The starting design is an antibody Fv, a VH paired with a VL, set against the anaerobic ribonucleoside-triphosphate reductase activating protein from Peptoniphilus. Nothing here is measured in a lab: the structures are computed, and so is the verdict on each mutation.

The target sequence: MNYGNYAQIRPLDVANGPGIRVSVFVTGCSRKCKNCFNEPYQDPSYGDPWTEETTKTLIEYLSRPEVAGLTLLGGEPMENTWLHKVLADVKKEIPTSVWIYSGFTFEEILADPEKLKLLEACDVLVDGPFVEAKKNLKLAFRGSENQRILDIPKSLKAHKAIKKERDD

The starting design: VH: EVQLVQSGAEVKKPGASVKVSCKASGYTITKYAISWVRQAPGQRLEWMGYISGSGYIIKYNEKFTGRVTITRDTSASTAYMELSSLRSEDTAVYYCARMVFQVNLKSDDDRDYWGQGTLVTVSS VL: DIQMTQSPSSLSASVGDRVTITCRASQDIFNFLNWYQQKPGKAPKLLLYYAFLLDSGVPSRFSGSGSGTDYTLTISSLQPEDFATYFCQQLAGLPFTFGGGTKVEIK

A model of the two together, with the target as the first chain:
């Protein structure tokens, strides 16, 4: 499996998951949603190719003590299933919390073996397409009310979507 | 089968150094991180540091900063921990452990393994 | 450092008893918590990882629960081989600190 492309890596991101995160914005999205947060990233040829050096840079960013974890988003991470190889390499080096945003629902991901393989390497899924009519700027870590924040290990064990418990 | 075999017990005087070896077999040492953990008699386990599978990440518990050095010889499949400026309170059993930072759904290949432990006694 | 407070420090129990051991972290550790069993003169043995996932070959009488800062190890029906000391360890932030341990003794 070859690597794909990415638009950017934000080494210090406070907007896309709890704490300070490293955020990876991949490119490519077949959904073509209007008014998507990252419309330029829908083109899979946009950005730069991911390489083994890119993985090394990601690991260096994640090794910093202020970083709480890794967030995968951008275009559509579930159309970039090569990311599971990147996550496997990262986890040989450091523990990290992995959040993943996807326009696909948990149920759709379960039905696709390659998407499921990527999901199994992640801790939290923010699933569901952004829906402009349901936009709500007060939501933590979600753009629209139809989206869910799911606990991946619990959801996989139960074979159904389980929302992440609030434990403030 | 995966094994981590540590060097034998050592008796040291205060101010000396000790270097404990941890020979890995049954897997490629560069695939997994190795942590070092100690346990003084009757005390909790204390994480000392680790070297990552690639060897590019080496992290230490700041409690030991300036006294602990973790290294690895990949051609000998051996990790090392050296503790300098020994004190009587450094008397402990020192363990190496292969660790996998897989968050969920560990495979059979990704199991944790521990060495048998090395007793280091620091006495005058 | 993330401090791990484990309770109780010891307990006495009989074979067949339900045993509950708790760990509290000084901050959210996002389920990055291992549970270990340690018998005298032996290295620790991993029981659970990610707070609630059983390591391979660990009996189903062991279970983990909790989230955020509060985590629990439960042994549903204590067996003779379960008399040991149990430790939690967080892996959310360096240094990867351990709890103080809980010694489970025969009553």
């Amino acid at each position: 499996m070859n690597y794909g492309n990415y638009a950017q890596i934000r080494p210090l991101d406070v907007a896309n998951g709890p704490g300070i995160r490293v955020s990876v914005f991949v490119t490519g999205c077949s959904r073509k949603c209007k008014n998507c947060f990252n419309e330029p990233y829908q083109d899979p040829s946009y950005g730069d190719p991911w390489t083994e050096e890119t993985t090394k840079t990601l690991i260096e960013y994640l090794s910093r003590p202020e970083v709480a974890g890794l967030t995968l988003l951008g275009g559509e991470p579930m159309e970039n299933t090569w990311l599971h190889k990147v996550l496997a390499d990262v986890k040989k080096e450091i523990p990290t919390s992995v959040w993943i945003y996807s326009g696909f629902t948990f149920e759709e991901i379960l039905a696709d073996p390659e998407k499921l393989k990527l999901l199994e390497a992640c801790d939290v899924l923010v699933d569901g397409p952004f829906v402009e009519a349901k936009k709500n700027l007060k939501l933590a870590f979600r753009g629209s009310e139809n989206q869910r924040i799911l606990d991946i290990p619990k959801s996989l064990k139960a074979h159904k979507a389980i929302k992440k418990e609030r434990d403030d | 089968e995966v094994q981590l075999v540590q060097s034998g017990a050592e008796v040291k005087k205060p101010g000396a150094s000790v270097k404990v070896s941890c020979k890995a077999s049954g897997y490629t040492i560069t695939k997994y991180a190795i942590s070092w953990v100690r346990q003084a008699p009757g005390q909790r386990l204390e994480w000392m540091g680790y070297i990552s599978g690639s060897g590019y990440i080496i992290k230490y518990n700041e409690k030991f900063t300036g006294r602990v050095t973790i290294t690895r010889d990949t051609s000998a499949s051996t990790a090392y921990m050296e503790l300098s400026s020994l004190r009587s309170e450094d008397t402990a059993v020192y363990y190496c452990a292969r660790m996998v930072f897989q968050v969920n759904l560990k495979s059979d290949d990704d199991r944790d393994y521990w060495g048998q432990g090395t007793l280091v006694t620091v006495s005058s | 450092d993330i401090q791990m407070t484990q309770s109780p420090s010891s307990l006495s129990a009989s074979v067949g008893d339900r045993v509950t051991i708790t760990c509290r972290a000084s901050q959210d550790i996002f389920n990055f918590l291992n549970w270990y069993q340690q018998k005298p003169g032996k290295a620790p043995k991993l029981l659970l990882y990610y707070a609630f996932l059983l390591d391979s070959g660990v009996p189903s009488r062991f279970s983990g629960s909790g989230s955020g800062t509060d985590y629990t190890l439960t042994i549903s029906s204590l067996q003779p081989e379960d008399f040991a000391t149990y430790f939690c360890q967080q892996l959310a932030g360096l240094p990867f600190t351990f709890g103080g341990g809980t010694k489970v003794e025969i009553k």

Numbering runs sequentially along each chain. In CDR-H2, VH Tyr50, Ser52 and Ser54 hydrogen-bond to the target's Glu93, while VH Ile57 rests on target Ile59. In CDR-H3, VH Phe101 lies across target Lys91, Glu93, Ile94 and Pro95, where a helix gives way to a loop, and VH Asn104 and Leu105 reach target Glu120. Aromatic VL side chains cover the target's Pro95 to Ser97, Asp123, Pro153 and Lys154. Each step is compared with the parent, the best design so far.

We begin in CDR-H3 with VH Leu105→Gly, a predicted gain. The leucine leaned on target Glu120, a poor partner for a greasy side chain. Glycine makes no lasting contact, but neighbouring VH Asn104 now reaches target Leu156, so the smaller, more flexible residue may let the loop settle closer. This design becomes the parent.

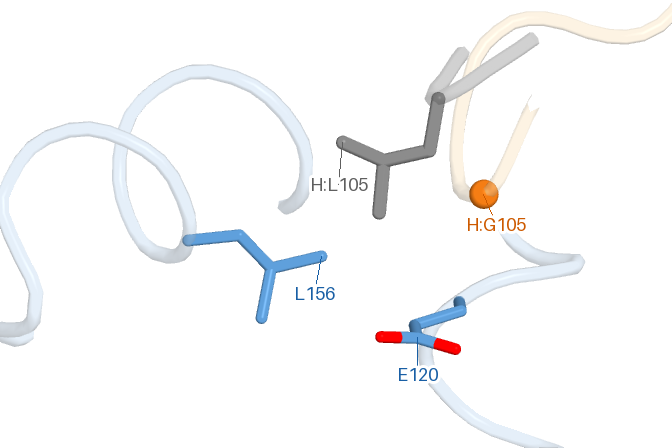
VH Leu105→Gly near target Glu120 and Leu156, with the old side chain in gray, the new in orange and target residues in blue. Here and below, any dashes link polar atoms that lie close in one sampled model; only those that persist from model to model count as bonds in the text.

The next step pairs VH Ser54→Arg with VH Val103→Ile, and the prediction is again a gain. Arginine gives up the serine's side-chain hydrogen bond to target Glu93 but keeps the backbone one, and it forms a salt bridge with target Asp89, despite the nearby positive charge of target Lys92. VH Tyr56 also engages Glu93, and isoleucine sits on target Pro153 as valine did. The salt bridge is an appealing explanation, but neither mutation is tested alone. Both are carried forward.

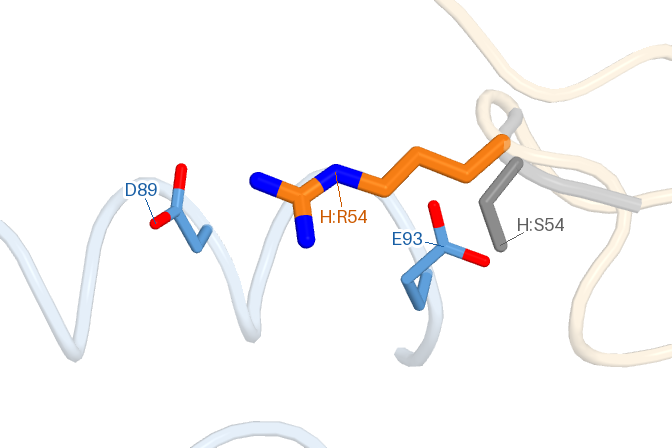
VH Ser54→Arg with target Asp89 and Glu93.

VH Ile103→Asn brings a predicted loss. Asparagine leaves target Pro153 and hydrogen-bonds to target Lys91 and Asp123 instead. Over in CDR-H2, VH Gly53 loses its backbone bond to target Lys92, and VH Tyr56 lets go of Glu93. The new polar bonds apparently cannot repay the lost nonpolar packing and the disturbance elsewhere, so isoleucine stays.

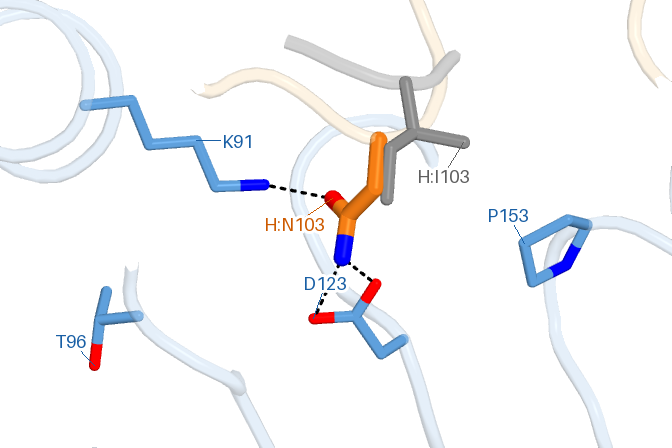
VH Ile103→Asn among target Lys91, Thr96, Asp123 and Pro153.

With VH Ser52→Lys, the predicted loss is large. The serine sits against target Glu93 and hydrogen-bonds to it, whereas the lysine variant cannot be placed on the target with any confidence. Lysine might seem a natural partner for glutamate, but there is probably no room for so long a side chain. We keep the serine.

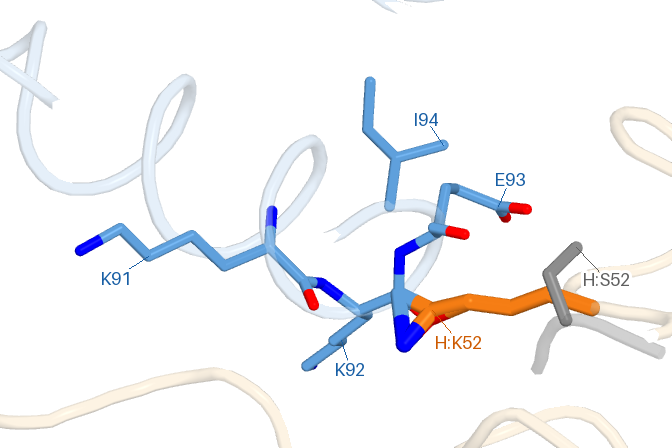
VH Ser52→Lys beside target Lys91, Lys92, Glu93 and Ile94.

VH Phe101→Tyr adds only a hydroxyl, and the result is a large predicted loss. Phenylalanine spans the target from Lys91 to Pro95, but tyrosine retains Pro95 alone. Further along the loop, VH Ile103 comes off target Pro153 and VH Asn104 off target Leu156. The likely reading is that this snug site cannot house the hydroxyl, and CDR-H3 shifts. The parent stands.

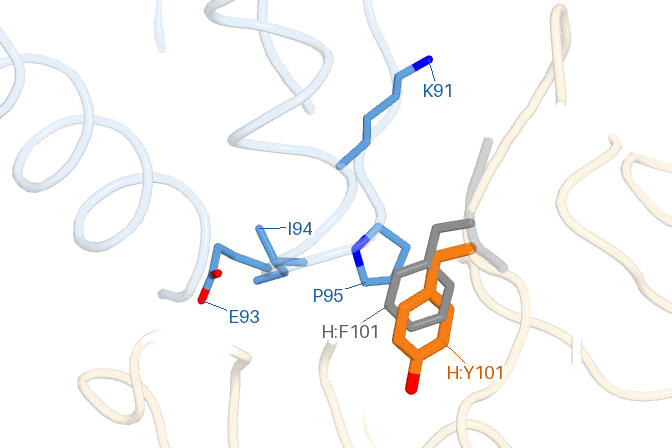
VH Phe101→Tyr against target Lys91, Glu93, Ile94 and Pro95.

Together, VH Gln102→Arg and VH Asn104→Phe produce a large predicted loss. The glutamine had no regular partner, and the arginine just grazes target Lys91, a like charge. Phenylalanine keeps the asparagine's packing on target Glu120, Pro153 and Leu156 but cannot make its hydrogen bonds to the backbone of target Glu120 and Cys122. The contacts of VH Gly53 with target Lys92 and VH Ile103 with Pro153 also disappear. This step cannot divide the blame, and neither mutation is kept.

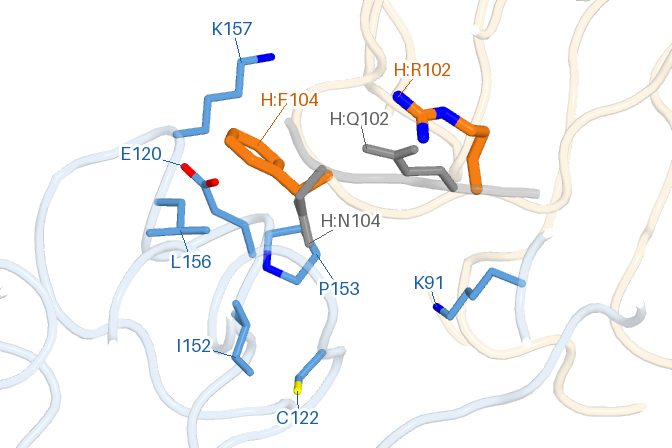
VH Gln102→Arg and Asn104→Phe, with target residues including Lys91, Glu120, Cys122, Pro153 and Leu156.

Back in CDR-H2, VH Tyr50→Trp gives a large predicted loss. The tyrosine hydroxyl bonds to the backbone of target Glu93. Tryptophan trades that bond for packing on target Ile94 and Pro95, which suggests that a well-placed hydrogen bond is worth more here than a bigger ring. Tyrosine remains.

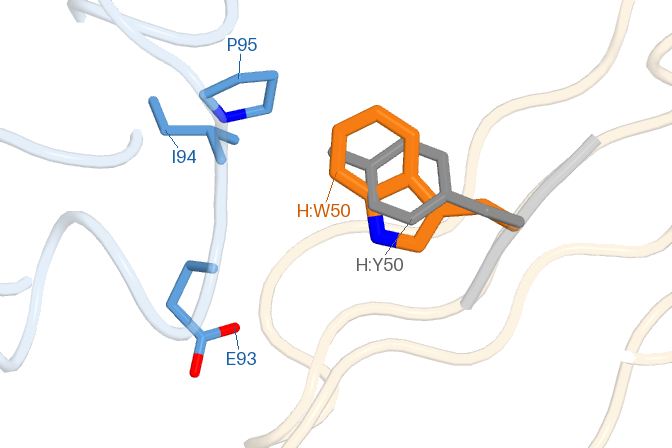
VH Tyr50→Trp next to target Glu93, Ile94 and Pro95.

Combining VH Tyr56→Trp with VL Phe52→Ala leaves the prediction essentially unchanged. Tryptophan preserves the tyrosine's packing on target Lys56 and Glu93 and its backbone bond to Glu93, and also touches target Ile59. In CDR-L2, alanine gives up the phenylalanine's hold on target Pro153 and Lys154 and only brushes target Lys157, while VL Tyr50 picks up a hydrogen bond to target Asp151. Both mutations may be harmless, or their effects may cancel. The parent is retained.

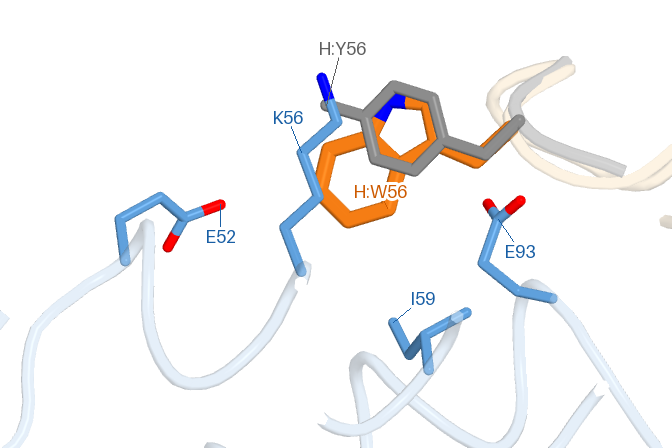
VH Tyr56→Trp with target Glu52, Lys56, Ile59 and Glu93.

For VH Tyr50→Leu with VH Phe101→Arg, a large loss is predicted. No reliable placement emerges, so we can reason only from the parent. Leucine has no hydroxyl for the backbone of target Glu93, and arginine would put a charge where a ring lay on target Ile94 and Pro95, beside the positive Lys91. Either could be enough, and both are dropped.

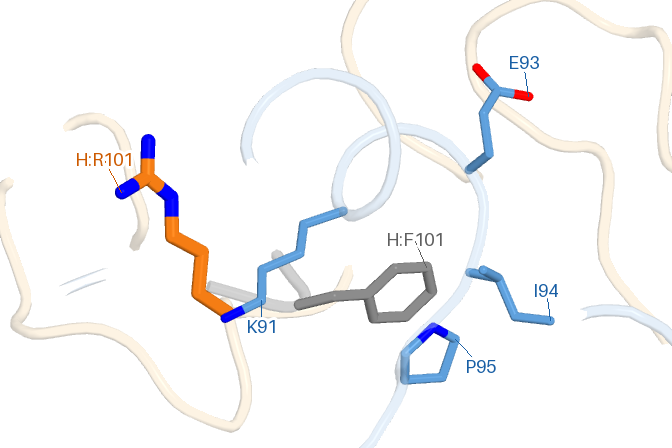
VH Phe101→Arg, laid onto the parent's pose, with target Lys91, Glu93, Ile94 and Pro95.

Moving a branch point in CDR-H2, VH Ile57→Leu, yields a predicted gain. Isoleucine touched target Ile59 and Glu93. Leucine keeps both and adds target Ser63 and Ile94, while VL Phe32 gains contact with target Pro95. The two side chains are the same size, so shape is the probable cause: branching further from the backbone seems to fill the space between the target's helix and loop more fully. This is the new parent.

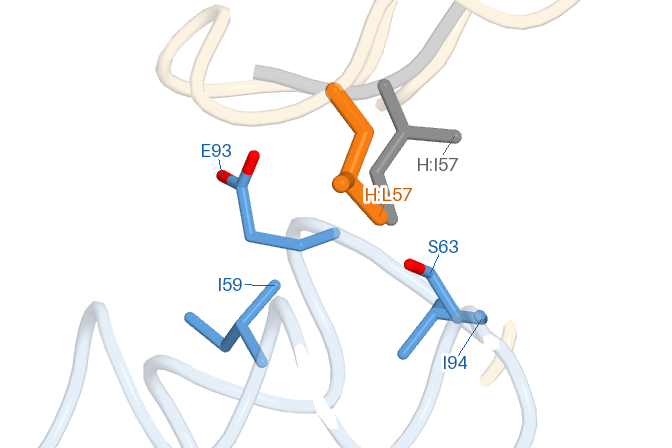
VH Ile57→Leu against target Ile59, Ser63, Glu93 and Ile94.

VH Asn104→Trp makes no real difference to the prediction. The hydrogen bonds to the backbone of target Glu120 and Cys122 vanish, while the ring covers target Glu120, Pro153 and Leu156 and extends to Lys157. Since an aromatic residue is tolerated here, suspicion for the earlier paired loss shifts toward VH Arg102, though the ring and the parent both differ. Asparagine stays.

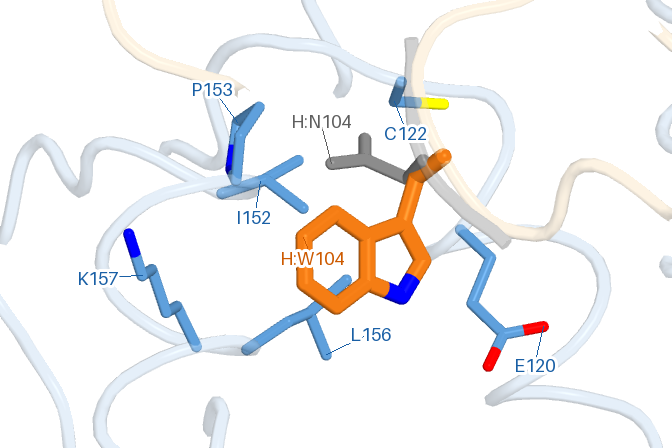
VH Asn104→Trp near target Glu120, Cys122, Pro153, Leu156 and Lys157.

Going smaller, VH Asn104→Ser is also predicted to be neutral, and is not adopted. Serine lacks the asparagine's hydrogen bonds and touches only target Glu120. The contacts do not explain why so much can go at no cost; this position may simply contribute little.

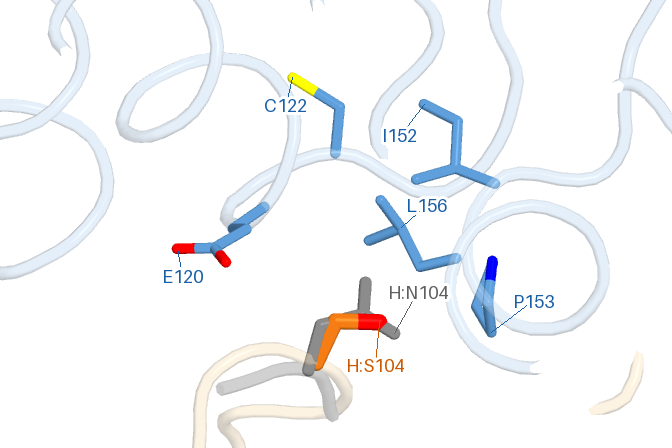
VH Asn104→Ser near target Glu120, Cys122, Pro153 and Leu156.

In CDR-H2, VH Tyr56→Asn comes out as a predicted loss. The backbone bond to target Glu93 survives, as does some packing there, but the shorter side chain no longer reaches target Lys56 or Ile59. VL Asp28 also ends up near target Asp167, a like charge. Given that the tryptophan variant held level, a broad ring against this helix is probably what counts. We keep tyrosine.

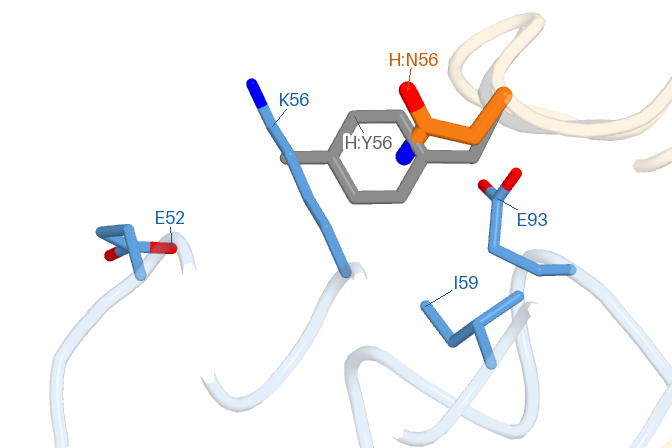
VH Tyr56→Asn with target Glu52, Lys56, Ile59 and Glu93.

With VH Asn104→Ile, the prediction holds level, and so the parent stays. Isoleucine forfeits the bonds to the target backbone, keeps the packing on target Glu120, Pro153 and Leu156, and adds Ile152. Large, small and branched replacements now all fare alike, suggesting that the asparagine's hydrogen bonds are dispensable.

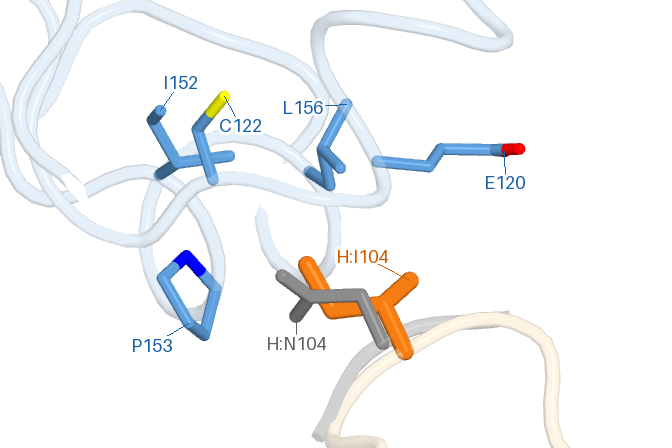
VH Asn104→Ile near target Glu120, Cys122, Ile152, Pro153 and Leu156.

In CDR-L1, VL Asn31→Thr brings neither a predicted gain nor a loss. Asparagine skims target Asp151, and threonine skims target Lys164 instead. Swapping one small polar residue for another at the rim presumably leaves little at stake, and the mutation is not kept.

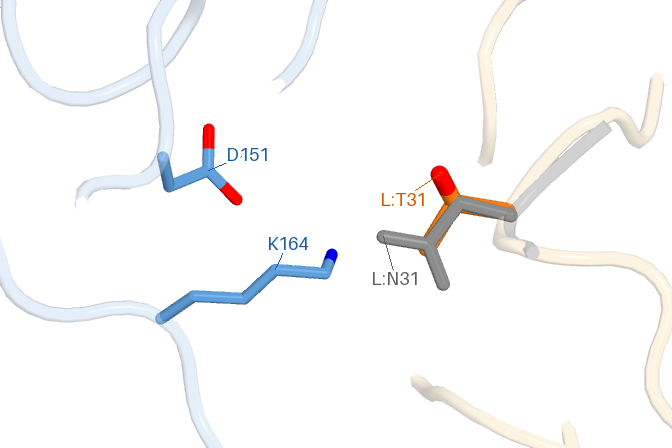
VL Asn31→Thr with target Asp151 and Lys164.

The best design overall is therefore the parent carrying VH Ser54→Arg, Ile57→Leu, Val103→Ile and Leu105→Gly, with VL unchanged. It shows a large predicted gain over the start, and its interface is modelled with confidence.

The final design: VH: EVQLVQSGAEVKKPGASVKVSCKASGYTITKYAISWVRQAPGQRLEWMGYISGRGYLIKYNEKFTGRVTITRDTSASTAYMELSSLRSEDTAVYYCARMVFQINGKSDDDRDYWGQGTLVTVSS VL: DIQMTQSPSSLSASVGDRVTITCRASQDIFNFLNWYQQKPGKAPKLLLYYAFLLDSGVPSRFSGSGSGTDYTLTISSLQPEDFATYFCQQLAGLPFTFGGGTKVEIK

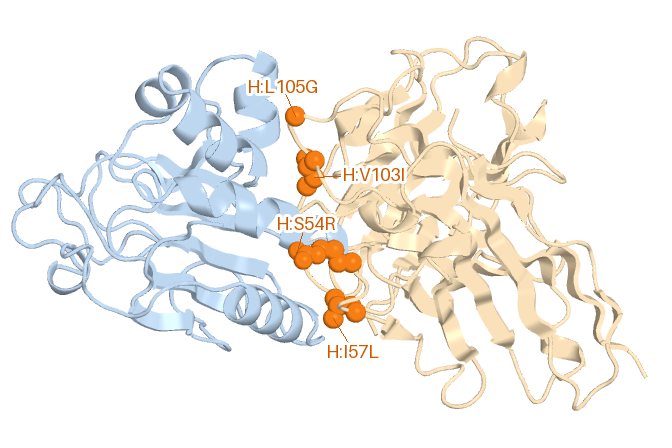
The whole final complex, with the target in pale blue, the binder in pale orange and side chains that differ from the start as orange spheres.

So what does this target want? The predictions favor a close fit around its Lys91 to Pro95 stretch, with Glu93 at the centre. That means tyrosine at VH 50 to bond to the Glu93 backbone, a small serine at VH 52 to bond to the same residue, and phenylalanine at VH 101 to lie across the stretch. Beside this core, they favor an aromatic ring at VH 56 and leucine at VH 57 against the helix bearing target Ile59, a nonpolar side chain at VH 103 on target Pro153, and glycine over leucine at VH 105. Arginine at VH 54 suits target Asp89, though its benefit is seen only in a pair. VL Phe32, Leu91 and Phe96 add nonpolar cover on target Pro95, but their importance is untested.

VH 104 accepts varied side chains, and VL 31 tolerates threonine. What the predictions advise against is extra bulk or charge at VH 50, 52 and 101, where even an added hydroxyl can be too much, and short polar replacements for the packing residues at VH 56 and 103. Arginine at VH 102, next to target Lys91, also deserves caution.